# Editing a minibinder against tRNA 2-thiouridine synthesizing protein E

A tyrosine on one helix of the target offers a binder both a broad aromatic ring and a polar hydroxyl. The target is tRNA 2-thiouridine synthesizing protein E from Candidatus Kentron sp. FW, and the binder is an 89-residue minibinder. All structures and binding effects here were computed, and none has been checked by experiment.

Target sequence: MTESMQDIMHPGANSGSDPDFPHAPEGWTRSDAERIAKEEGITLTDEHWGVIHDMQEFYDKHPEPHIHVRELNDALEEKYHINGGIKHLYQLFSGGPTVQGCRIAGLKLPIEGEDHS

Starting binder: DKEKIKEFEMGLKWLKLAKKMSPKERRKYVKELKKIYMPGGPERDSARYNAILFIDTLKDEDFPEPADINIKYHEKMIKKLKKELREAQ

Predicted complex (target, then binder):
Amino acid sequence: MTESMQDIMHPGANSGSDPDFPHAPEGWTRSDAERIAKEEGITLTDEHWGVIHDMQEFYDKHPEPHIHVRELNDALEEKYHINGGIKHLYQLFSGGPTVQGCRIAGLKLPIEGEDHS
Amino acid sequence: DKEKIKEFEMGLKWLKLAKKMSPKERRKYVKELKKIYMPGGPERDSARYNAILFIDTLKDEDFPEPADINIKYHEKMIKKLKKELREAQ
């Protein structure tokens, strides 16, 4: 009786997607993120996971074929401004929050695009 | 591997030079770098391309401190990759 409601939401050891990361690309796992971070010398903290979640969400909400580096940077700067903005994000992701962060989050790298923004 | 090391070494060189430039000089510099190297698709995950993105997209007031951080990242990766190459030989 009580299990049926929870079966609807979490039908077991699912799935190609992690429930804590509902916007993750298909096939992405936390193990993938940890492996990539280790190769690049980063220990993922709760703060890192928060940024990963937010970047995946940004991509999901912007389904256009091109995500521009400037748009992603501006979104992250806005969201993390209180913490120090892009400077703080580089302290978390020394290889670049938009590049290293995308790699860890399983996201297609943004383009720099034409210079009209 | 040797080619990945070269990518990081070139990216590092570009970052260090850009750090010494005025904002106006950096804008001209990045245009020249794009003529040399502008990959598409999967090759956009190269250290050279990542350096171009850094130089092209960071605001002038934000540039110095993240530049130092990213330079140290490149140095660390070069050291790590060279160690791995020696151990594989």
């Amino acid at each position: 009786m009580t299990e049926s409601m929870q079966d609807i939401m979490h039908p077991g050891a699912n799935s190609g997607s992690d429930p804590d990361f509902p916007h993750a690309p298909e096939g992405w796992t936390r193990s993938d993120a940890e492996r990539i971070a280790k190769e690049e010398g980063i220990t993922l903290t709760d703060e890192h996971w928060g940024v990963i979640h937010d970047m995946q969400e940004f991509y999901d909400k912007h389904p256009e074929p091109h995500i521009h580096v400037r748009e992603l940077n501006d979104a992250l700067e806005e969201k993390y401004h209180i913490n120090g903005g892009i400077k703080h994000l580089y302290q978390l992701f020394s290889g670049g929050p938009t590049v290293q962060g995308c790699r860890i989050a399983g996201l297609k790298l943004p383009i720099e695009g034409e210079d009209h923004s | 591997d040797k080619e990945k090391i070269k990518e990081f070494e070139m990216g590092l060189k570009w970052l260090k030079l850009a750090k010494k430039m005025s904002p106006k000089e950096r804008r001209k510099y990045v245009k020249e770098l794009k003529k040399i190297y502008m990959p598409g698709g999967p090759e956009r995950d190269s250290a050279r391309y990542n350096a171009i993105l850094f130089i092209d997209t960071l605001k002038d007031e934000d540039f110095p401190e993240p530049a130092d951080i990213n330079i140290k990242y490149h140095e660390k990766m070069i050291k790590k990759l060279k160690k791995e190459l020696r151990e594989a030989q």

The tyrosine, target Y90, sits between target K87 and Q91, ahead of a loop containing target S94 and G95. The starting binder laid helix 4 along this stretch, while helix 3 reached target V69, V99 and E112. Residues below belong to the binder unless labelled as the target's. Each trial was compared with the baseline, the best design up to that point, and combined several edits, so individual effects can only be inferred.

## Trial 1: Y29F, T57S, N70L

Y29 in helix 2 had no stable target contact, T57 in helix 3 rested against target V69, and N70 in helix 4 hydrogen-bonded to the backbone of target S94.

The set was predicted to be neutral, and the baseline stayed. F29 remained out of contact, S57 added a hydrogen bond to target N73, and L70 traded its predecessor's bond for packing on target G95. Gains and losses may have cancelled.

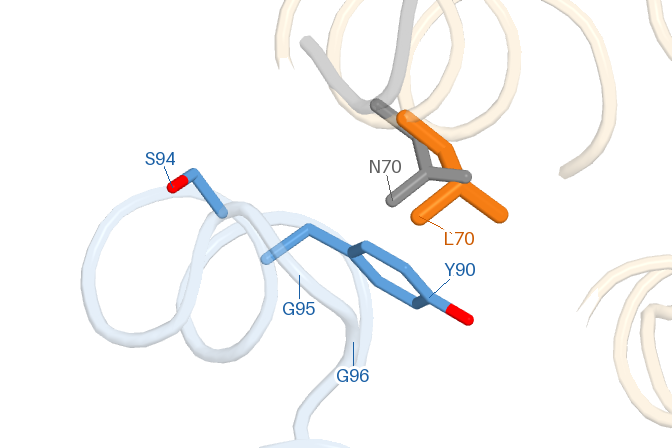
N70L near target Y90, S94 and G95, with the old side chain gray, the new one orange and target residues blue. Each close-up shows one of several predicted models, with close polar atoms joined by dashes; a bond that most other predictions lack is treated as absent in the text.

## Trial 2: D62V, P66S, K80R

Along helix 4, D62 touched target I86, P66 lay against target K87 and Y90, and K80 hydrogen-bonded to the backbone of target E39.

The variant ranked about level and was not kept. In a shifted pose, V62 reached target I86 and K87, S66 held only target Y90, and R80 bonded to the backbone of target K38. Contacts were rearranged without evident benefit.

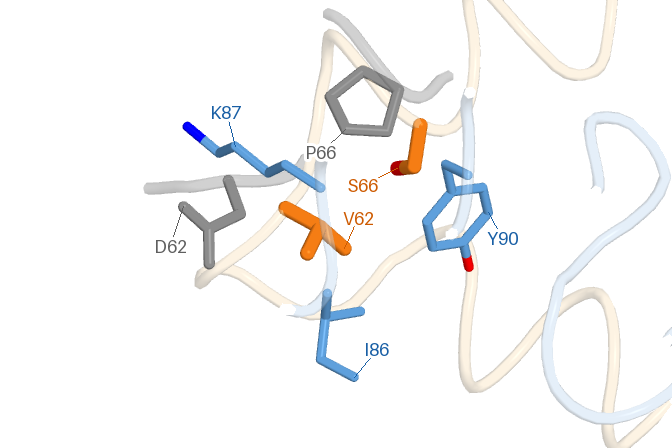
D62V and P66S near target I86, K87 and Y90, with the old binder laid onto the new pose.

## Trial 3: E65D, P66R

E65 in helix 4 only grazed target K87 and Q91, while P66 packed against target K87 and Y90.

This pair came out far behind in the prediction. No reliable pose emerged, so the new contacts are unknown. A long, positive arginine beside the target's lysine could plausibly cause crowding and repulsion.

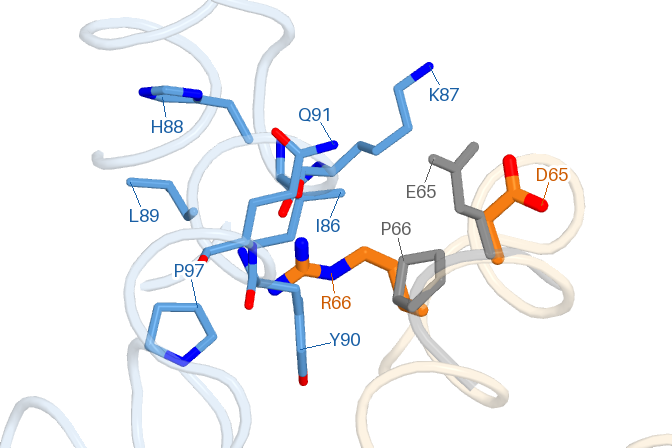
P66R and E65D near target K87, Y90 and Q91, with the variant laid onto the earlier design's pose.

## Trial 4: F54I, P66V, N70L

F54 in helix 3 and P66 both leaned on target Y90, P66 also met target K87, and N70 bonded to the backbone of target S94.

The variant was a better predicted binder and became the baseline. I54 and V66 preserved the old contacts, L70 covered target G95, and Y49 gained hydrogen bonds to the backbone of target P110 and E112. Aliphatic side chains may fit well around the target's tyrosine, and valine restores the backbone NH that proline lacks. N70L had also appeared in neutral trial 1, so it cannot simply take the credit.

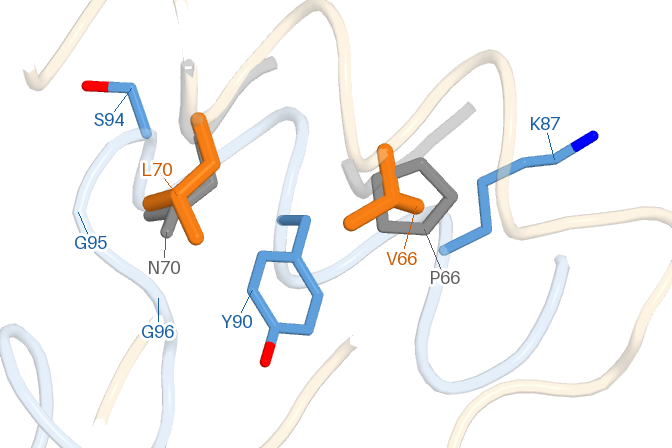
N70L and P66V beside target K87, Y90 and G95.

## Trial 5: E43W, N50M, E65N

In the new baseline, loop residue E43 bonded to the backbone of target L109, and N50 in helix 3 to that of target G95. E65 formed a salt bridge with target K87 and a hydrogen bond with target Q91.

These edits ranked lower. W43 packed on target I111 and M50 on target G95, G96 and V99, but N65 scarcely reached target K87. The added nonpolar contact apparently did not repay the lost polar bonds.

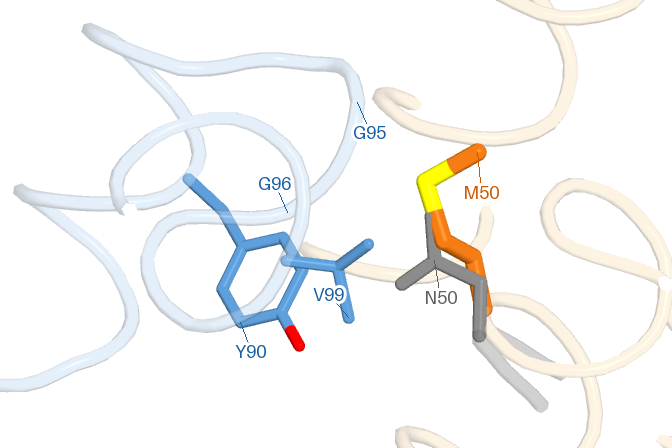
N50M near target G95, G96 and V99.

## Trial 6: E65Q, I69M

E65 engaged target K87 and Q91, and one helical turn away I69 nestled against target Y90, Q91 and S94.

The prediction was strongly deleterious. Uncharged Q65 made only glancing contact, and M69 no longer reached target S94. Both the missing salt bridge and the swap of a compact, branched side chain for a flexible one may have mattered.

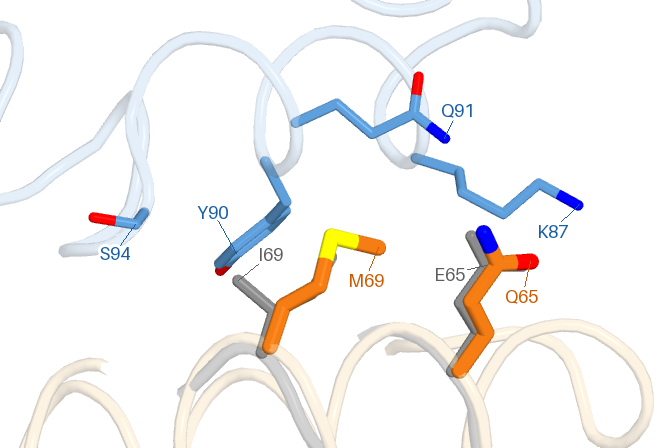
I69M and E65Q near target K87, Y90, Q91 and S94.

## Trial 7: P42T, L70Q

Loop residue P42 rested on target L109, and L70 on target G95.

The result was a poorer predicted binder. T42 lost contact, while Q70 touched target Y90 and bonded to the backbone of target S94. Glycine has no side chain and leaves a flat surface, which leucine may cover better than a polar amide does.

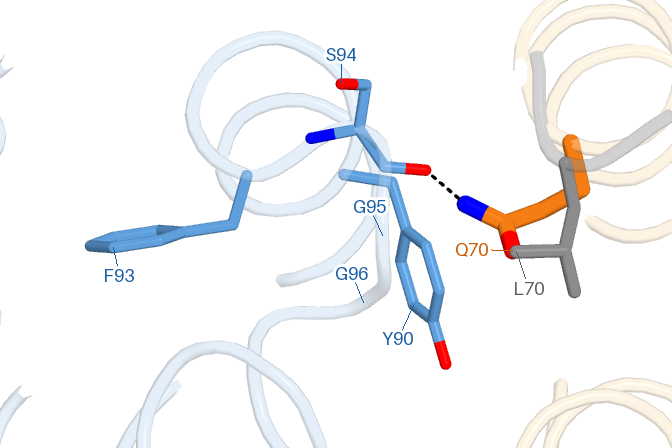
L70Q beside target Y90, S94 and G95.

## Trial 8: L58G, L70Q

L58, in the loop between helices 3 and 4, brushed target I86 and Y90. L70 lay on target G95.

The pair ranked far lower. Q70 behaved as in trial 7, G58 made no lasting contact, and Y73 lost its hydrogen bond to target E40. The steeper drop hints that L58 mattered more than its light contact suggested, perhaps by shaping the loop.

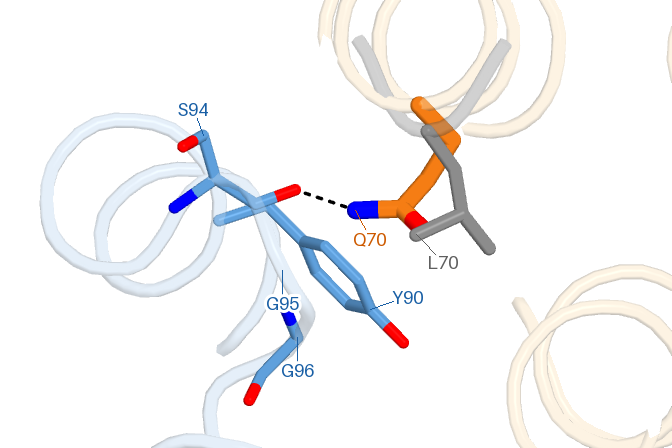
L70Q with target Y90, S94, G95 and G96.

## Trial 9: V66A, Y73F

V66 packed against target K87 and Y90. Y73 in helix 4 covered target S94 and G95 and hydrogen-bonded to target E40.

The prediction was essentially unchanged, so the baseline stood. A66 still touched target Y90, and F73 kept the ring's contacts while packing on target E40. The hydroxyl at 73 seemed dispensable here.

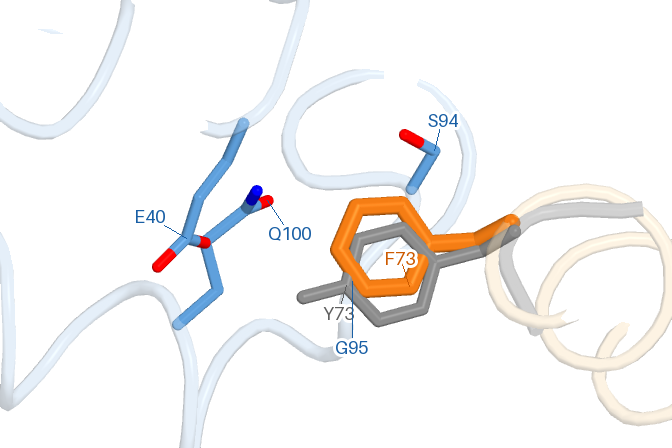
Y73F near target E40, S94 and G95.

## Trial 10: E43F, I69Q, Y73N

E43 held the backbone of target L109, I69 sat against target Y90, Q91 and S94, and Y73 spanned target E40, S94 and G95.

The variant fell far behind in the prediction. F43 had no stable partner and Q69 hardly met the target. N73 hydrogen-bonded to target S94 but left target E40 and G95. Those new bonds were probably a poor substitute for broad packing.

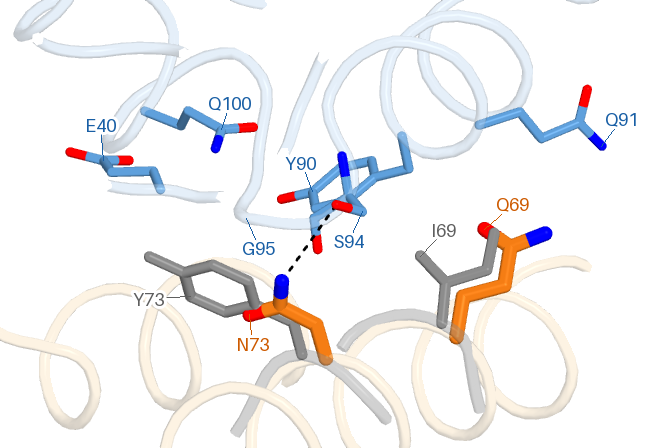
Y73N and I69Q near target E40, Y90, Q91 and S94.

## Trial 11: I54F, V66N, Y73F

I54 and V66 both touched target Y90, V66 also met target K87, and Y73 bonded to target E40.

Together the edits were predicted to be deleterious. F54 and N66 stayed on target Y90, but N66 missed target K87, and E65 lost its bond to target Q91. F73 packed as in neutral trial 9, which points toward position 54 or 66 as the cause.

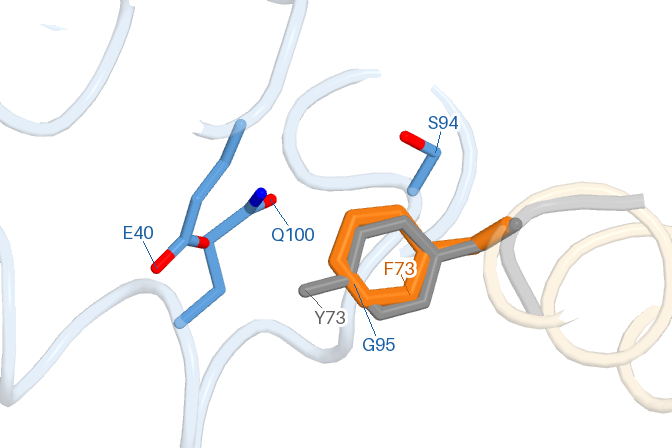
Y73F with target E40, S94, G95 and Q100.

## Trial 12: S46P, D62R, K80I

S46 in helix 3 lightly touched target V99 and L109, D62 packed on target K87, and K80 skimmed target E39.

This set ranked lower. The pose moved, P46 and I80 made no stable contact, and R62 lay on target I86 instead. Y49 lost its backbone bonds to target P110 and E112. Proline may have disturbed helix 3, and arginine may have been repelled by the target's lysine.

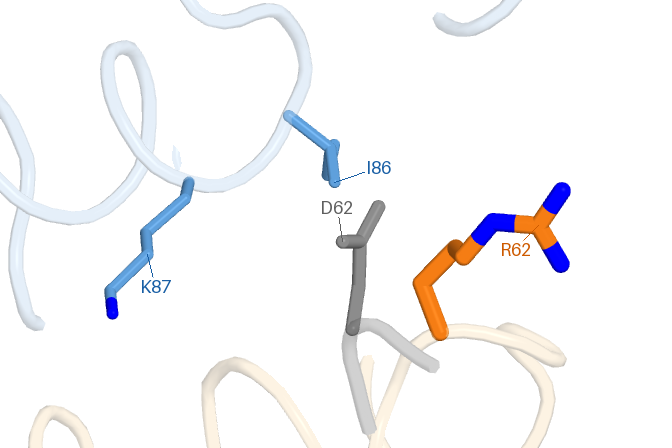
D62R near target I86 and K87.

## Trial 13: L58W, K76H

Both old residues made only faint contact, L58 with target I86 and Y90, and K76 in helix 4 with target E40 and G41.

The variant was a much poorer predicted binder. W58 packed on target I86 and Y90, but H76 lost touch, and the bonds from K59 to target E77 and from E65 to target Q91 disappeared. The bulky ring may have gained its contacts at its neighbours' expense.

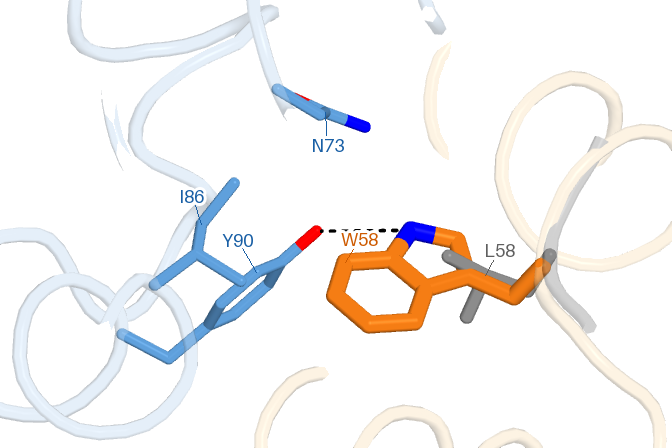
L58W near target N73, I86 and Y90, with the old binder laid onto the new pose.

## Trial 14: L53V, E65Y

L53 in helix 3 packed on target V69 and T98. E65 had its salt bridge to target K87 and hydrogen bond to target Q91.

The pair came out ahead in the prediction and became the baseline. V53 kept both partners, while Y65 packed on target K87 and Q91 and still bonded to the latter. The pose shifted, bringing Y49 onto target V99, I52 onto target E112 and T57 onto target N73.

The smaller valine may have let helix 3 settle differently. The salt bridge at 65 was evidently replaceable: tyrosine can lie along the target's long side chains, which asparagine and glutamine had hardly engaged.

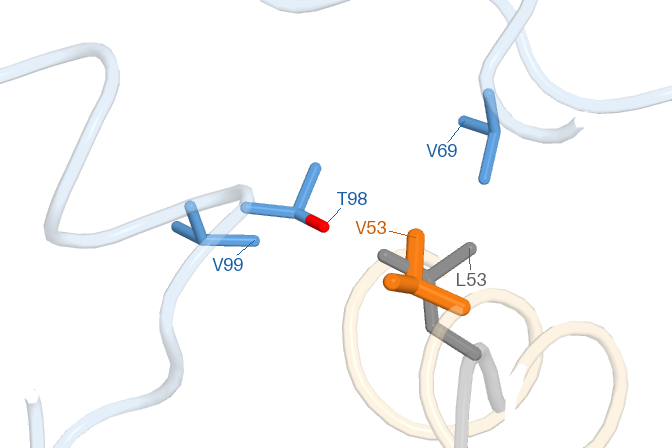
L53V beside target V69, T98 and V99.

## Trial 15: L58M, D62L, L70E

L58 and L70 now both packed on target Y90, with L70 also on target G95. D62 formed a salt bridge with target K87.

The edits ranked far lower. M58 and E70 kept their predecessors' partners, but L62 barely reached the target. Burying a charge at 70 was probably costly. The lost salt bridge may also have counted, although valine at 62 was tolerated in trial 2, while E65 was still present.

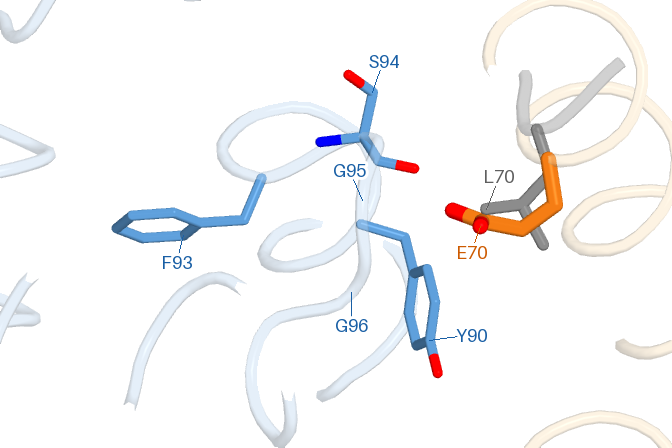
L70E near target Y90, S94 and G95.

## Trial 16: V53I, L58Y, L70M

V53 sat against target V69 and T98, L58 against target Y90, and L70 against target Y90 and G95.

The combination was predicted to be strongly deleterious. In a displaced pose, I53 left both partners and Y58 moved to target E77, though M70 retained its contacts. Extra bulk at 53 and 58 may have unseated helix 3.

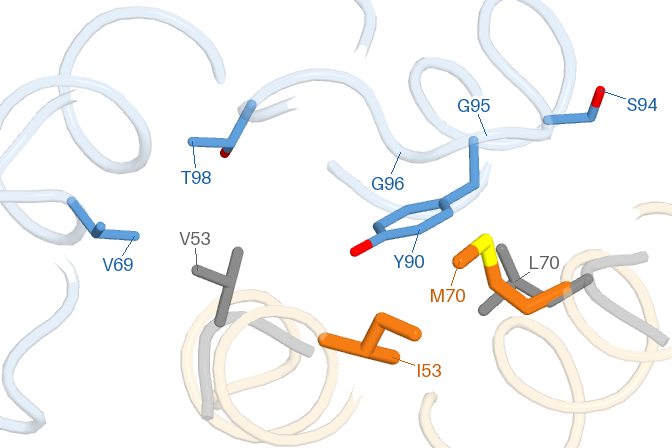
L70M and V53I near target V69, Y90, G95 and T98.

## Trial 17: N50F, T57N, I69N

N50 grazed target V99, T57 touched target N73, and I69 packed on target Y90, Q91 and S94.

The prediction put this variant far behind. The pose changed as F50 reached target T98, V99 and L109, and N57 bonded to target R70. Y49 lost its hold on target V99, L109 and P110, and N69 lost target Q91. Phenylalanine may have displaced Y49, while asparagine likely filled isoleucine's place poorly.

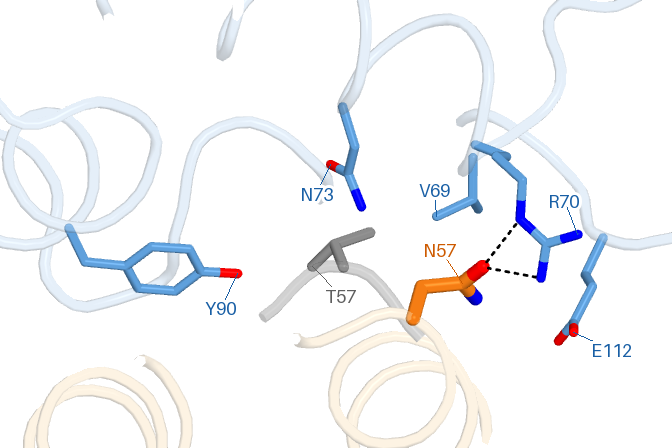
T57N near target V69, R70 and N73.

## Trial 18: D62N, L70K

D62 paired with the charge of target K87, and L70 covered target Y90 and G95.

The outcome was a far poorer predicted binder. N62 barely met the target, K70 left target G95, and the shifted pose pulled V53 off target V69 and T98. Removing a charge pair while putting lysine on an uncharged patch may explain the drop.

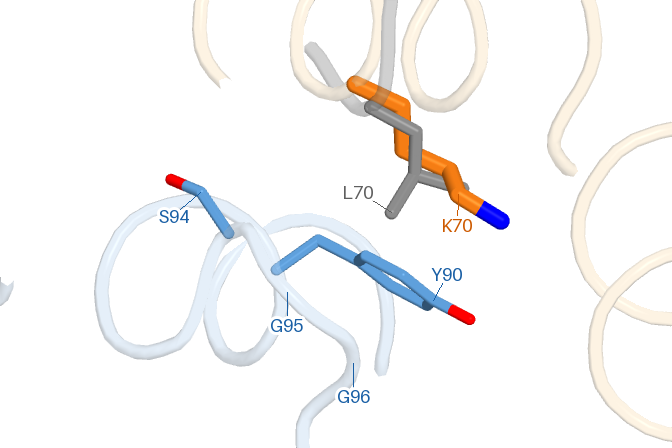
L70K near target Y90, S94 and G95.

## The resulting design

The best design came from trial 14 and carried L53V, F54I, E65Y, P66V and N70L. It ranked far higher than the start, with a confidently predicted interface.

Final binder: DKEKIKEFEMGLKWLKLAKKMSPKERRKYVKELKKIYMPGGPERDSARYNAIVIIDTLKDEDFPYVADILIKYHEKMIKKLKKELREAQ

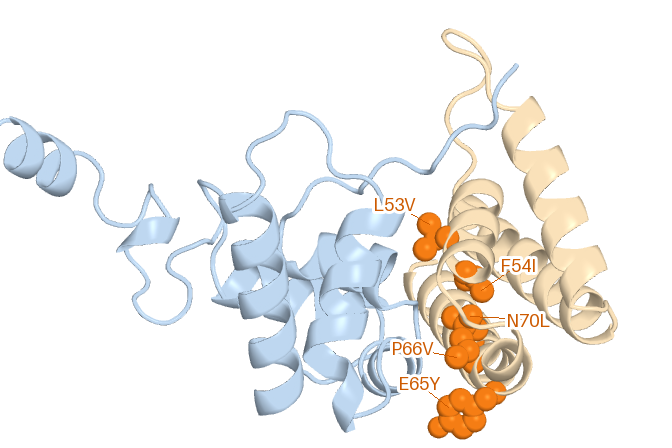
The whole final complex, with the target pale blue, the binder pale orange and side chains that differ from the start as orange spheres.

## What the predictions favor

The predictions favor nonpolar packing around target Y90 and the nearby S94–G95 loop, supplied by L58, V66, I69 and L70. Every variant that replaced L58, I69 or L70 ranked lower, even with methionine, though always alongside other edits. Position 66 tolerated small residues, and position 73 appeared to need its aromatic ring more than its hydroxyl.

At target K87 and Q91, the favored arrangement is aspartate at 62 for the charge and tyrosine at 65 for packing and a hydrogen bond. On helix 3, it is a compact valine at 53 against target V69 and T98, with Y49 lying across target V99, L109 and E112.

The predictions argue against polar or charged replacements at 69 and 70, arginine near target K87, glycine or large rings at 58, and bulky residues at 50. New contacts often came with a lower rank when established ones were lost.